Changing a nanobody against a Mesorhizobium response regulator

The starting design is a 123-residue nanobody that rests mainly through its CDR3 loop on a response regulator from Mesorhizobium sp. Nothing here is measured: the structures are computed, and every verdict on binding is a prediction.

Target sequence, possibly a single domain: MSISRISGSSSTTRICFAADTPLMQLAEEMLAALGYEPVGFDRSPAALNAFSADPGRFDLVLTDEVMPDMTGVELSGKLHEIRSDLPIVLMTGYGRTLRSRQLTAAGISEVIKKPLLSASVAQCLARHLHSG

Starting nanobody: QVQLQESGGGLVQAGGSLRLSCAASERTSRIAVMGWFRQAPGREREFLAQIAWSDGTTYYAESVKDRTTISRDNAKNTVYLEMNNLNADDTGIYFCAANKVYIQLDVDDYDYWGQGTQVTVSS

The predicted pose of the binder on its target:
């Protein structure tokens, strides 16, 4: 027996984020403090499986680039194939060179450089959750 | 493909102002950021300003921020550059650029470029 918890209105913006454990804890706290509902996954296949089971569940994806199993760019490409209108934001560290063509093909809308700052994340999310 | 067309260049007297326009050929929902660059003879291309398409967030090069304004008109798929108090060092070819991905504070990673418009400041 499954119990539906879907309300009749979307009062809280839900963000799927995929990152390793230290970044996951930081991102969860930051997103919650900004008023979002974070749903965290510490492995890319877990994020993909959860998304595939309910593609309409999330309003935005925030993913780390370097993860076990598949990279953030690889994960983003798979999510984009399922729902092409979904904003996807990639988090990357220093020394990574990202080509815009690769990012566009994977459906990535924005890249944030680490370390994450609350103001930068807030601006990024507002940019994509306000788009028409 | 995004095609960019600059206009508004030409001869300007020192102390004067310029106002450049850059029209984009593709729907604005597919462009994340637009920016302006310039290149003086014998010098590397220099970033001037950028604007995020969706929310209008701007970023300016420190050397010009006190006299430069970037703005957008989403209905016309057009970005503008206004620069005041020109001097001879402002002479060069001014390029519009665009990207479909917004990388915060990465002013060097643009995929689409206009052909440029010449601005010459008389001294």
């Amino acid at each position: 027996m499954s119990i539906s918890r879907i309300s009749g209105s979307s009062s809280t913006t839900r963000i799927c984020f995929a990152a390793d454990t230290p970044l996951m804890q930081l991102a969860e706290e930051m997103l919650a403090a900004l008023g979002y509902e974070p749903v965290g996954f510490d492995r890319s296949p877990a994020a993909l499986n959860a998304f595939s089971a309910d593609p309409g569940r999330f309003d935005l994806v925030l993913t780390d680039e370097v993860m076990p199993d598949m990279t953030g760019v690889e994960l983003s490409g798979k999510l984009h194939e399922i729902r092409s209108d979904l904003p996807i934001v990639l988090m990357t560290g220093y020394g990574r060179t990202l080509r815009s063509r690769q990012l566009t093909a994977a459906g990535i809308s924005e890249v944030i450089k680490k370390p994450l700052l609350s103001a930068s994340v807030a601006q990024c999310l507002a940019r994509h959750l306000h788009s028409g | 493909q995004v095609q960019l067309q600059e206009s508004g260049g030409g001869l300007v007297q020192a102390g004067g102002s310029l106002r450049l326009s850059c029209a984009a050929s593709e729907r604005t929902s597919r462009i994340a950021v637009m920016g302006w660059f310039r290149q003086a003879p014998g010098r590397e291309r220099e970033f001037l300003a950028q604007i995020a398409w969706s929310d209008g967030t701007t970023y300016y090069a420190e050397s010009v921020k006190d006299r430069t304004t970037i703005s957008r008109d989403n209905a016309k798929n057009t970005v503008y550059l206004e620069m005041n108090n020109l001097n001879a060092d402002d002479t060069g070819i001014y390029f519009c650029a665009a990207n479909k991905v917004y990388i915060q504070l990465d002013v060097d990673d643009y995929d689409y470029w206009g052909q440029g418009t010449q601005v010459t400041v008389s001294s």

Numbering is sequential along each chain, not by an antibody scheme. Binder Y102 and Q104 form backbone hydrogen bonds with the target stretch from S109 to V111. Binder V101 and I103 lie against target L103, while binder N99 and D111 meet target S100. From CDR2, binder D55 forms a salt bridge with target R127. Each variant is made from, and compared with, the best design so far, called the template.

Variant 1. In CDR3, binder D109 grazes target L98 and S100, and binder D111 hydrogen-bonds to that serine. What follows from D109S with D111S? Prediction: affinity falls, and the template stays. The complex cannot be modelled reliably. Removing two carboxylates near an arginine-rich stretch of the target may be the cause, though their effects cannot be separated.

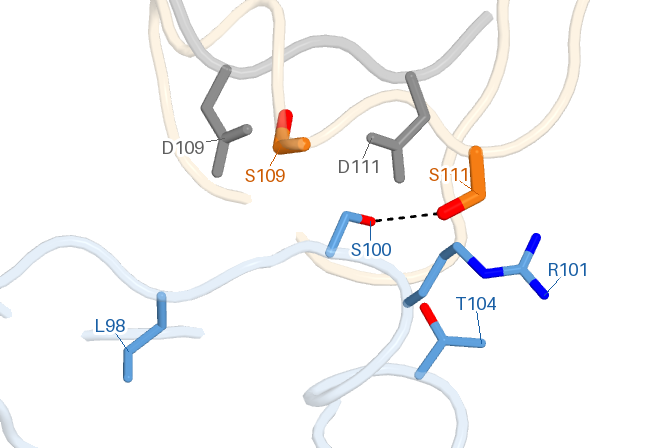
D109S and D111S near target L98, S100, R101 and T104, with old side chains in gray, new ones in orange and target residues in blue. Each close-up shows one of several predicted models, with close polar atoms joined by dashes; some don't hold up in repeat predictions, and the text doesn't count them.

Variant 2. Binder D55 pairs with target R127. What does D55Q do? Prediction: affinity drops, so D55 remains. No dependable pose emerges. Glutamine is longer and neutral, and losing the salt bridge is the likely cost.

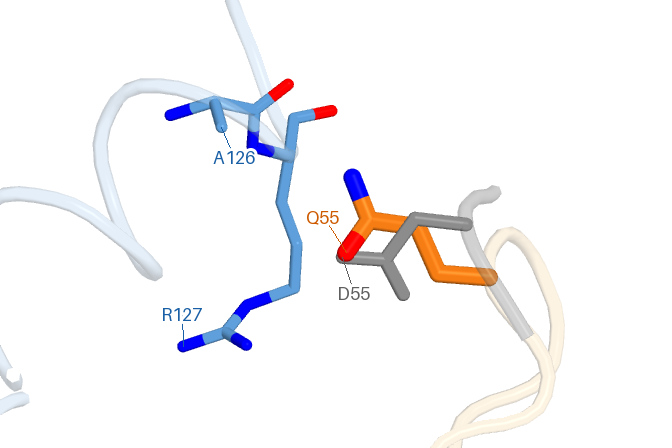
D55Q beside target A126 and R127.

Variant 3. Binder I103 lies against target L103 and V111. How does I103G fare? Prediction: affinity is about level, and the template is unchanged. Glycine only skims target V111, and binder V101 loses target T104. Isoleucine's packing seems to add little here.

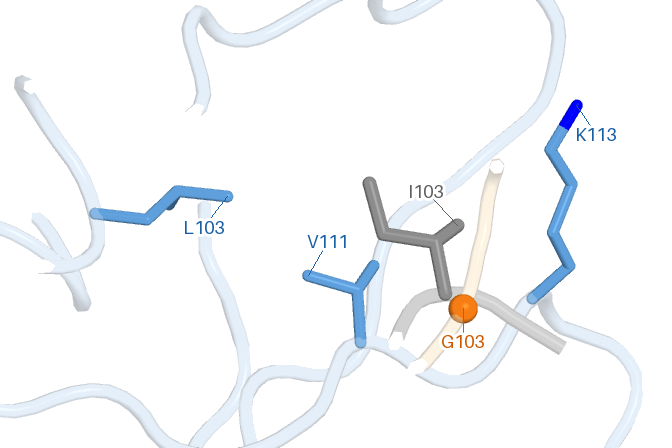
I103G with target L103, V111 and K113.

Variant 4. Binder S54 in CDR2 brushes target R127, while binder D106 in CDR3 has no lasting contact. What comes of S54D plus D106L? Prediction: affinity falls, and neither change is kept. The binder's placement becomes uncertain. An extra acid near an arginine looks attractive, but the contacts do not reveal which change does the harm.

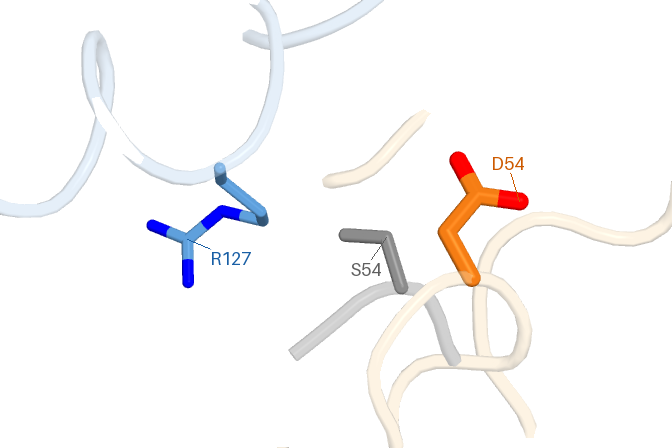
S54D near target R127.

Variant 5. Binder S54 has only that light touch on target R127. What about S54T alone? Prediction: affinity holds roughly steady, and serine stays. Threonine touches the arginine just as lightly, and binder V101 picks up target I108. The added methyl group appears to be tolerated without helping.

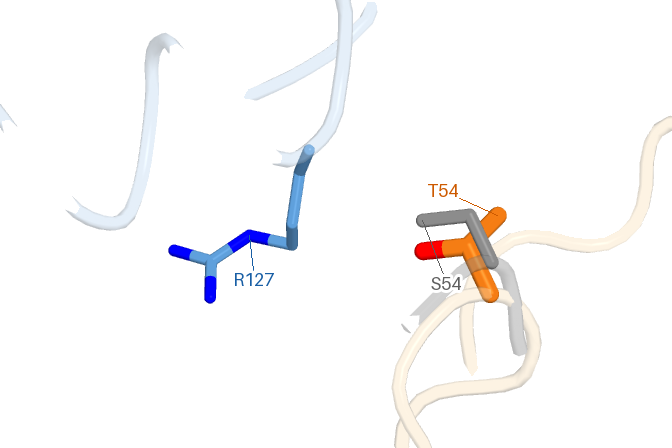
S54T next to target R127.

Variant 6. Binder Y102 bonds through its backbone to target S109 and V111 and rests against target E110 and R127. What is the effect of Y102R? Prediction: affinity declines, and the change is dropped. The model settles on no clear arrangement. Arginine could pair with the glutamate, but it probably cannot replace the ring's packing and may repel target R127.

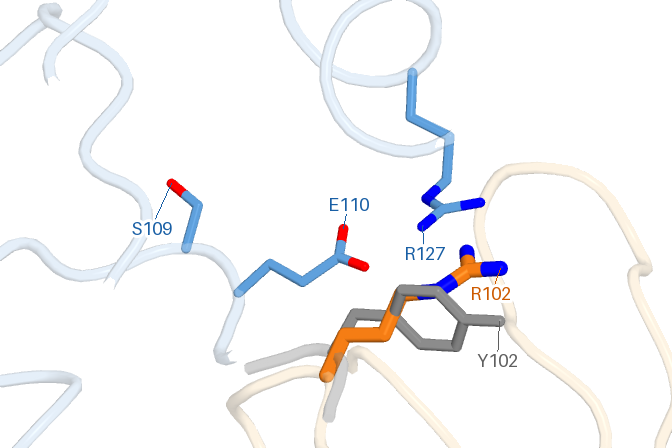
Y102R among target S109, E110 and R127.

Variant 7. Binder V101 nestles against target L103, T104 and E110. Where does V101K lead? Prediction: affinity falls, leaving the template as it is. No trustworthy pose is found. A long, charged side chain probably fits poorly in this partly hydrophobic spot.

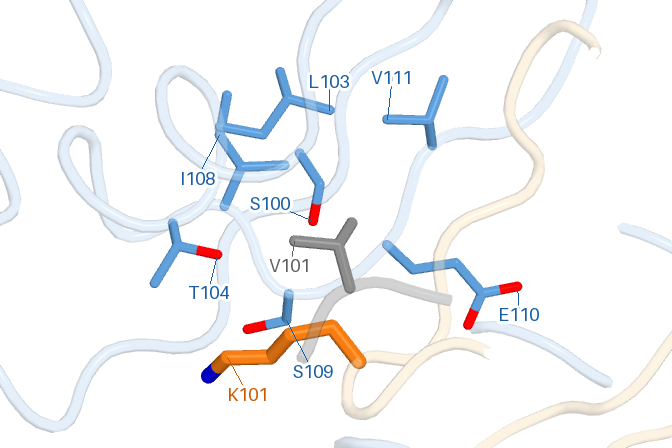
V101K with target residues including L103, T104, I108 and E110.

Variant 8. Binder K100 in CDR3 makes faint contact with target S100 and T104. What happens with K100E? Prediction: affinity rises, and this variant becomes the template. Glutamate lightly touches the same residues and target R101. Binder D109 gains a salt bridge with target K113, which binder I103 also reaches, and binder V101 trades target T104 for S100. The reversed charge plausibly suits the basic surface nearby.

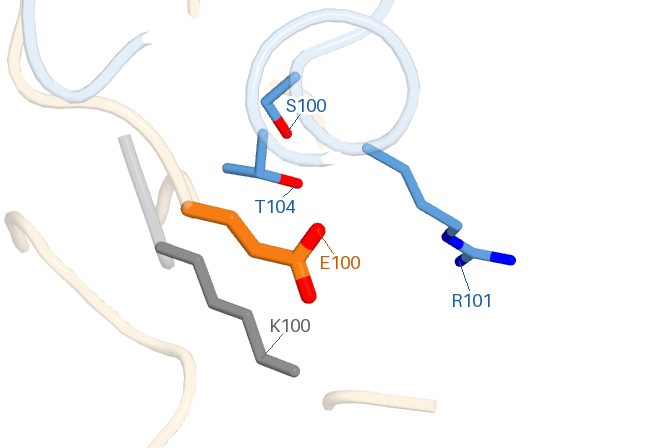
K100E facing target S100, R101 and T104.

Variant 9. Binder Y110 in CDR3 just reaches target R96. What does Y110L bring? Prediction: affinity rises, and L110 is carried forward. Leucine itself makes no persistent contact. Binder E100 and V101 now lie on target T104, and V101 also meets target I108. Binder N99 loses a hydrogen bond to target S100, V101 leaves that serine, and binder I103 leaves target K113. The benefit is probably indirect, through how the loop settles.

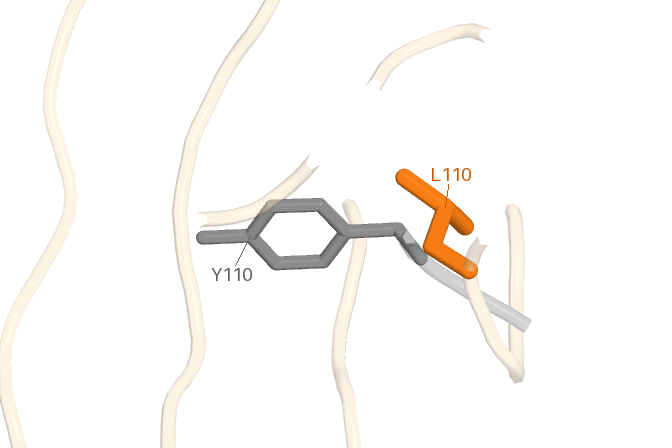
Y110L, with the old binder laid onto the new pose and no target residue close enough to draw.

Variant 10. Binder V101 now contacts target L103, T104, I108 and E110. How does V101L compare? Prediction: affinity falls, so valine stays. Leucine adds target S100, S109 and V111 but gives up T104, as does binder E100. Binder N99 and D109 gain hydrogen bonds to target S100, while binder D111 loses its own. The larger side chain seems to displace the loop, so wider contact need not mean a better fit.

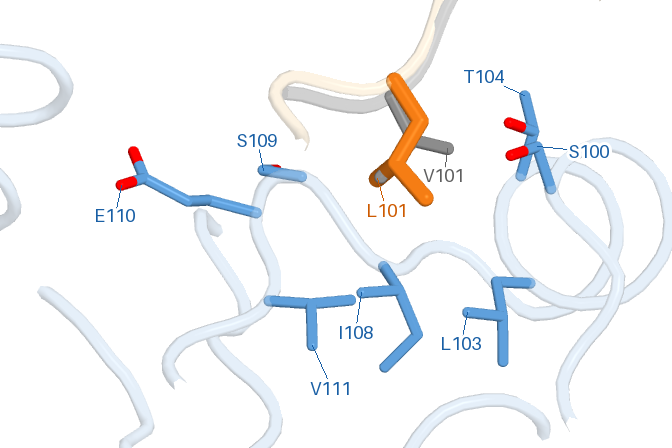
V101L amid target S100, L103, T104 and I108 to V111.

Variant 11. In this template, binder I103 sits against target R96 and V111. What results from I103M? Prediction: affinity goes up, and M103 joins the template. Methionine keeps target V111 and exchanges R96 for L103. Since glycine made little difference earlier, isoleucine may use this space poorly, whereas a flexible, unbranched chain can adapt to it.

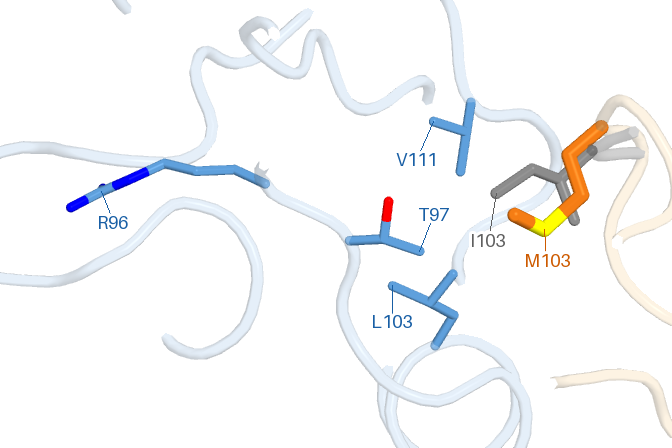
I103M with target R96, T97, L103 and V111.

Variant 12. Binder Y102 still bonds to the target backbone and lies against target E110 and R127. What does Y102S do? Prediction: affinity falls sharply, and tyrosine is retained. The pose is no longer well defined. Serine could make the same backbone bonds, so this result, like Y102R, suggests that the ring helps hold the loop in place.

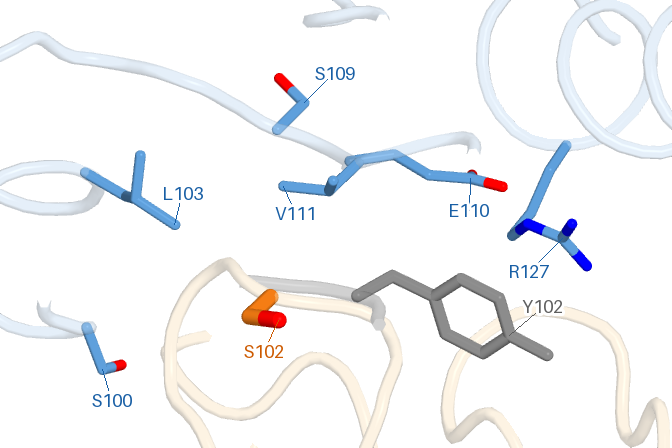
Y102S laid onto the earlier design's pose, with target residues including S109, E110, V111 and R127.

Variant 13. Binder T57 in CDR2 has a glancing contact with target R127. How does T57M perform? Prediction: affinity is essentially unchanged, and the template stands. Methionine reaches target Q123 and binder D108 gains a backbone hydrogen bond with target R99, while binder M103 loses target L103. These gains and losses may cancel.

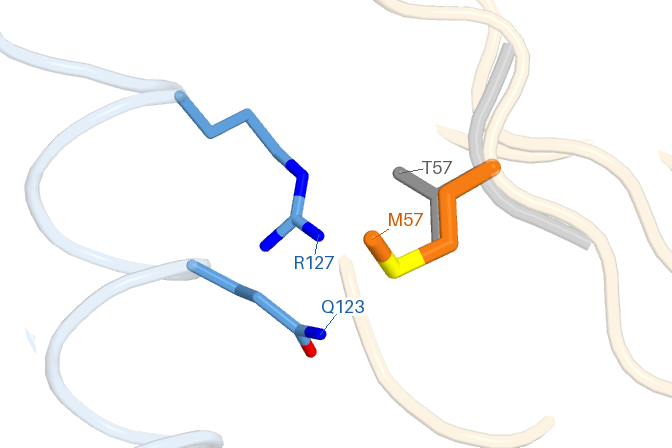
T57M near target Q123 and R127.

Variant 14. Binder D55 still makes its salt bridge with target R127. What follows from D55N? Prediction: affinity falls, and aspartate stays. Asparagine rests on the arginine without the ionic pairing. Binder M103 shifts from target L103 to S100, and binder D108 bonds to target R99. Because asparagine is nearly the same shape, this and D55Q point to the charge as what matters.

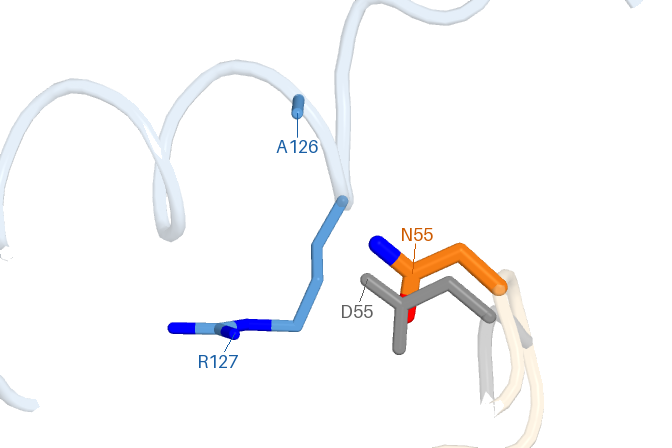
D55N beside target A126 and R127.

Variant 15. Binder A52 in CDR2 skims target R127, and binder E100 lies on target T104. What comes of A52P together with E100Q? Prediction: affinity falls steeply, and both changes are discarded. Proline has no stable contact, while glutamine keeps target T104. Proline may distort CDR2, or the lost charge may matter, but the contacts do not settle it.

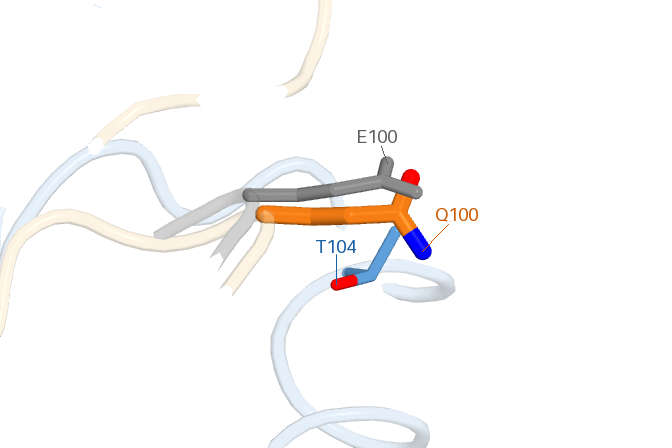
E100Q against target T104.

Variant 16. Binder T57 brushes target R127, and binder L110 has no regular partner. What is the effect of T57Y with L110I? Prediction: affinity rises, and both changes enter the template. Tyrosine lies against target Q123, while isoleucine has no consistent contact. Binder M103 trades target L103 for R96 and S100, and binder D108 gains a backbone hydrogen bond with target R99. Methionine at binder position 57 also reached Q123 without benefit, so that contact alone is an unlikely explanation, and neither change can take sole credit.

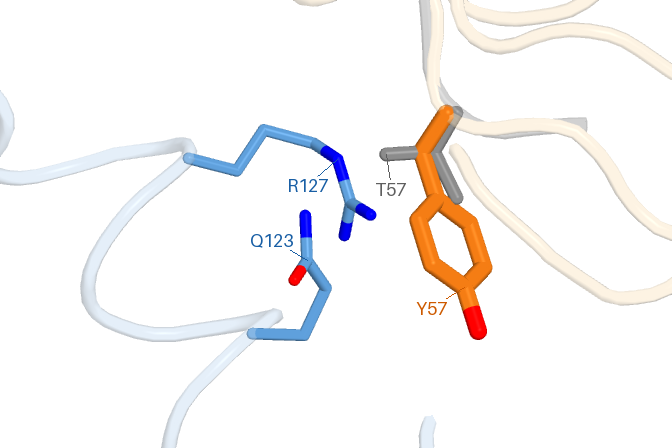
T57Y alongside target Q123 and R127.

Variant 17. Binder D109 now forms salt bridges with target R96 and R99 and a hydrogen bond to the backbone of target S100. How does D109T fare? Prediction: affinity falls, and D109 is kept. Threonine contacts target T97 instead. Binder E100 and V101 lose target T104, V101 gains target S100, and binder M103 loses target R96. The carboxylate probably anchors this side of the loop.

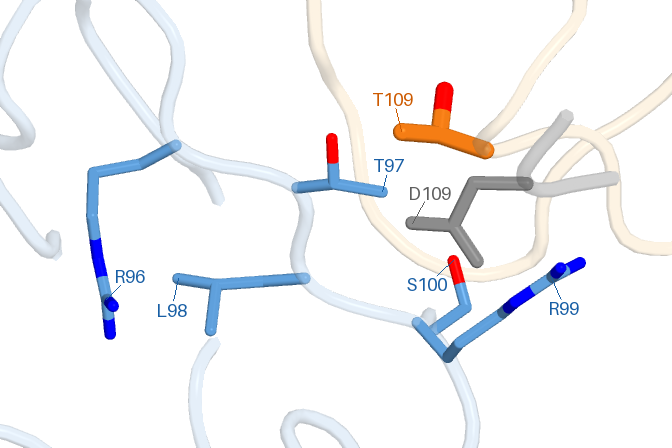
D109T beside the target stretch from R96 to S100.

The best design overall is variant 16, which carries T57Y, K100E, I103M and Y110I relative to the start. Its predicted affinity is far higher, and its interface is modelled with confidence.

Final nanobody: QVQLQESGGGLVQAGGSLRLSCAASERTSRIAVMGWFRQAPGREREFLAQIAWSDGYTYYAESVKDRTTISRDNAKNTVYLEMNNLNADDTGIYFCAANEVYMQLDVDDIDYWGQGTQVTVSS

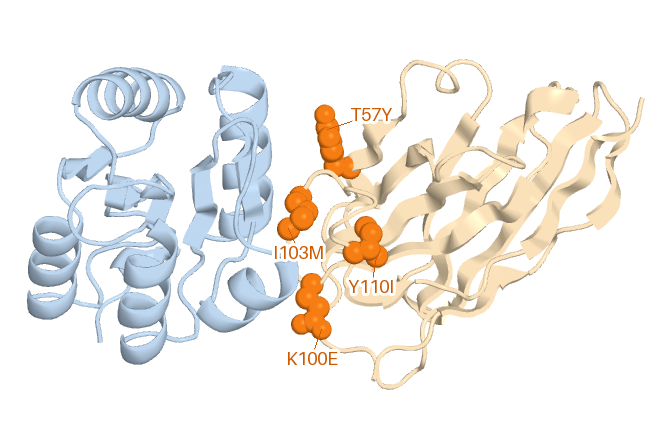
The whole final complex, with the target in pale blue, the binder in pale orange and side chains that differ from the start as orange spheres.

Against this target, the predictions favor a CDR3 that pairs with the backbone of target S109 and V111, with tyrosine at binder 102 lying against target E110 and R127. Beside it, they favor compact valine at binder 101, against target L103, T104 and I108, and flexible methionine at binder 103, over target V111.

They also favor acids around this core: binder D55 for target R127, binder D109 for target R96 and R99, and binder E100 near target R101 and T104. Binder D111 hydrogen-bonds to target S100 and R101, though it is never changed alone. Tyrosine at binder 57 and isoleucine at binder 110 are supported as a pair, and leucine at 110 is preferred to the original tyrosine.

The predictions argue against neutralizing binder D55 or D109, replacing the ring at binder 102, enlarging binder 101 or leaving lysine at binder 100. Contacts gained by a single side chain are a poor guide unless the rest of the loop still fits.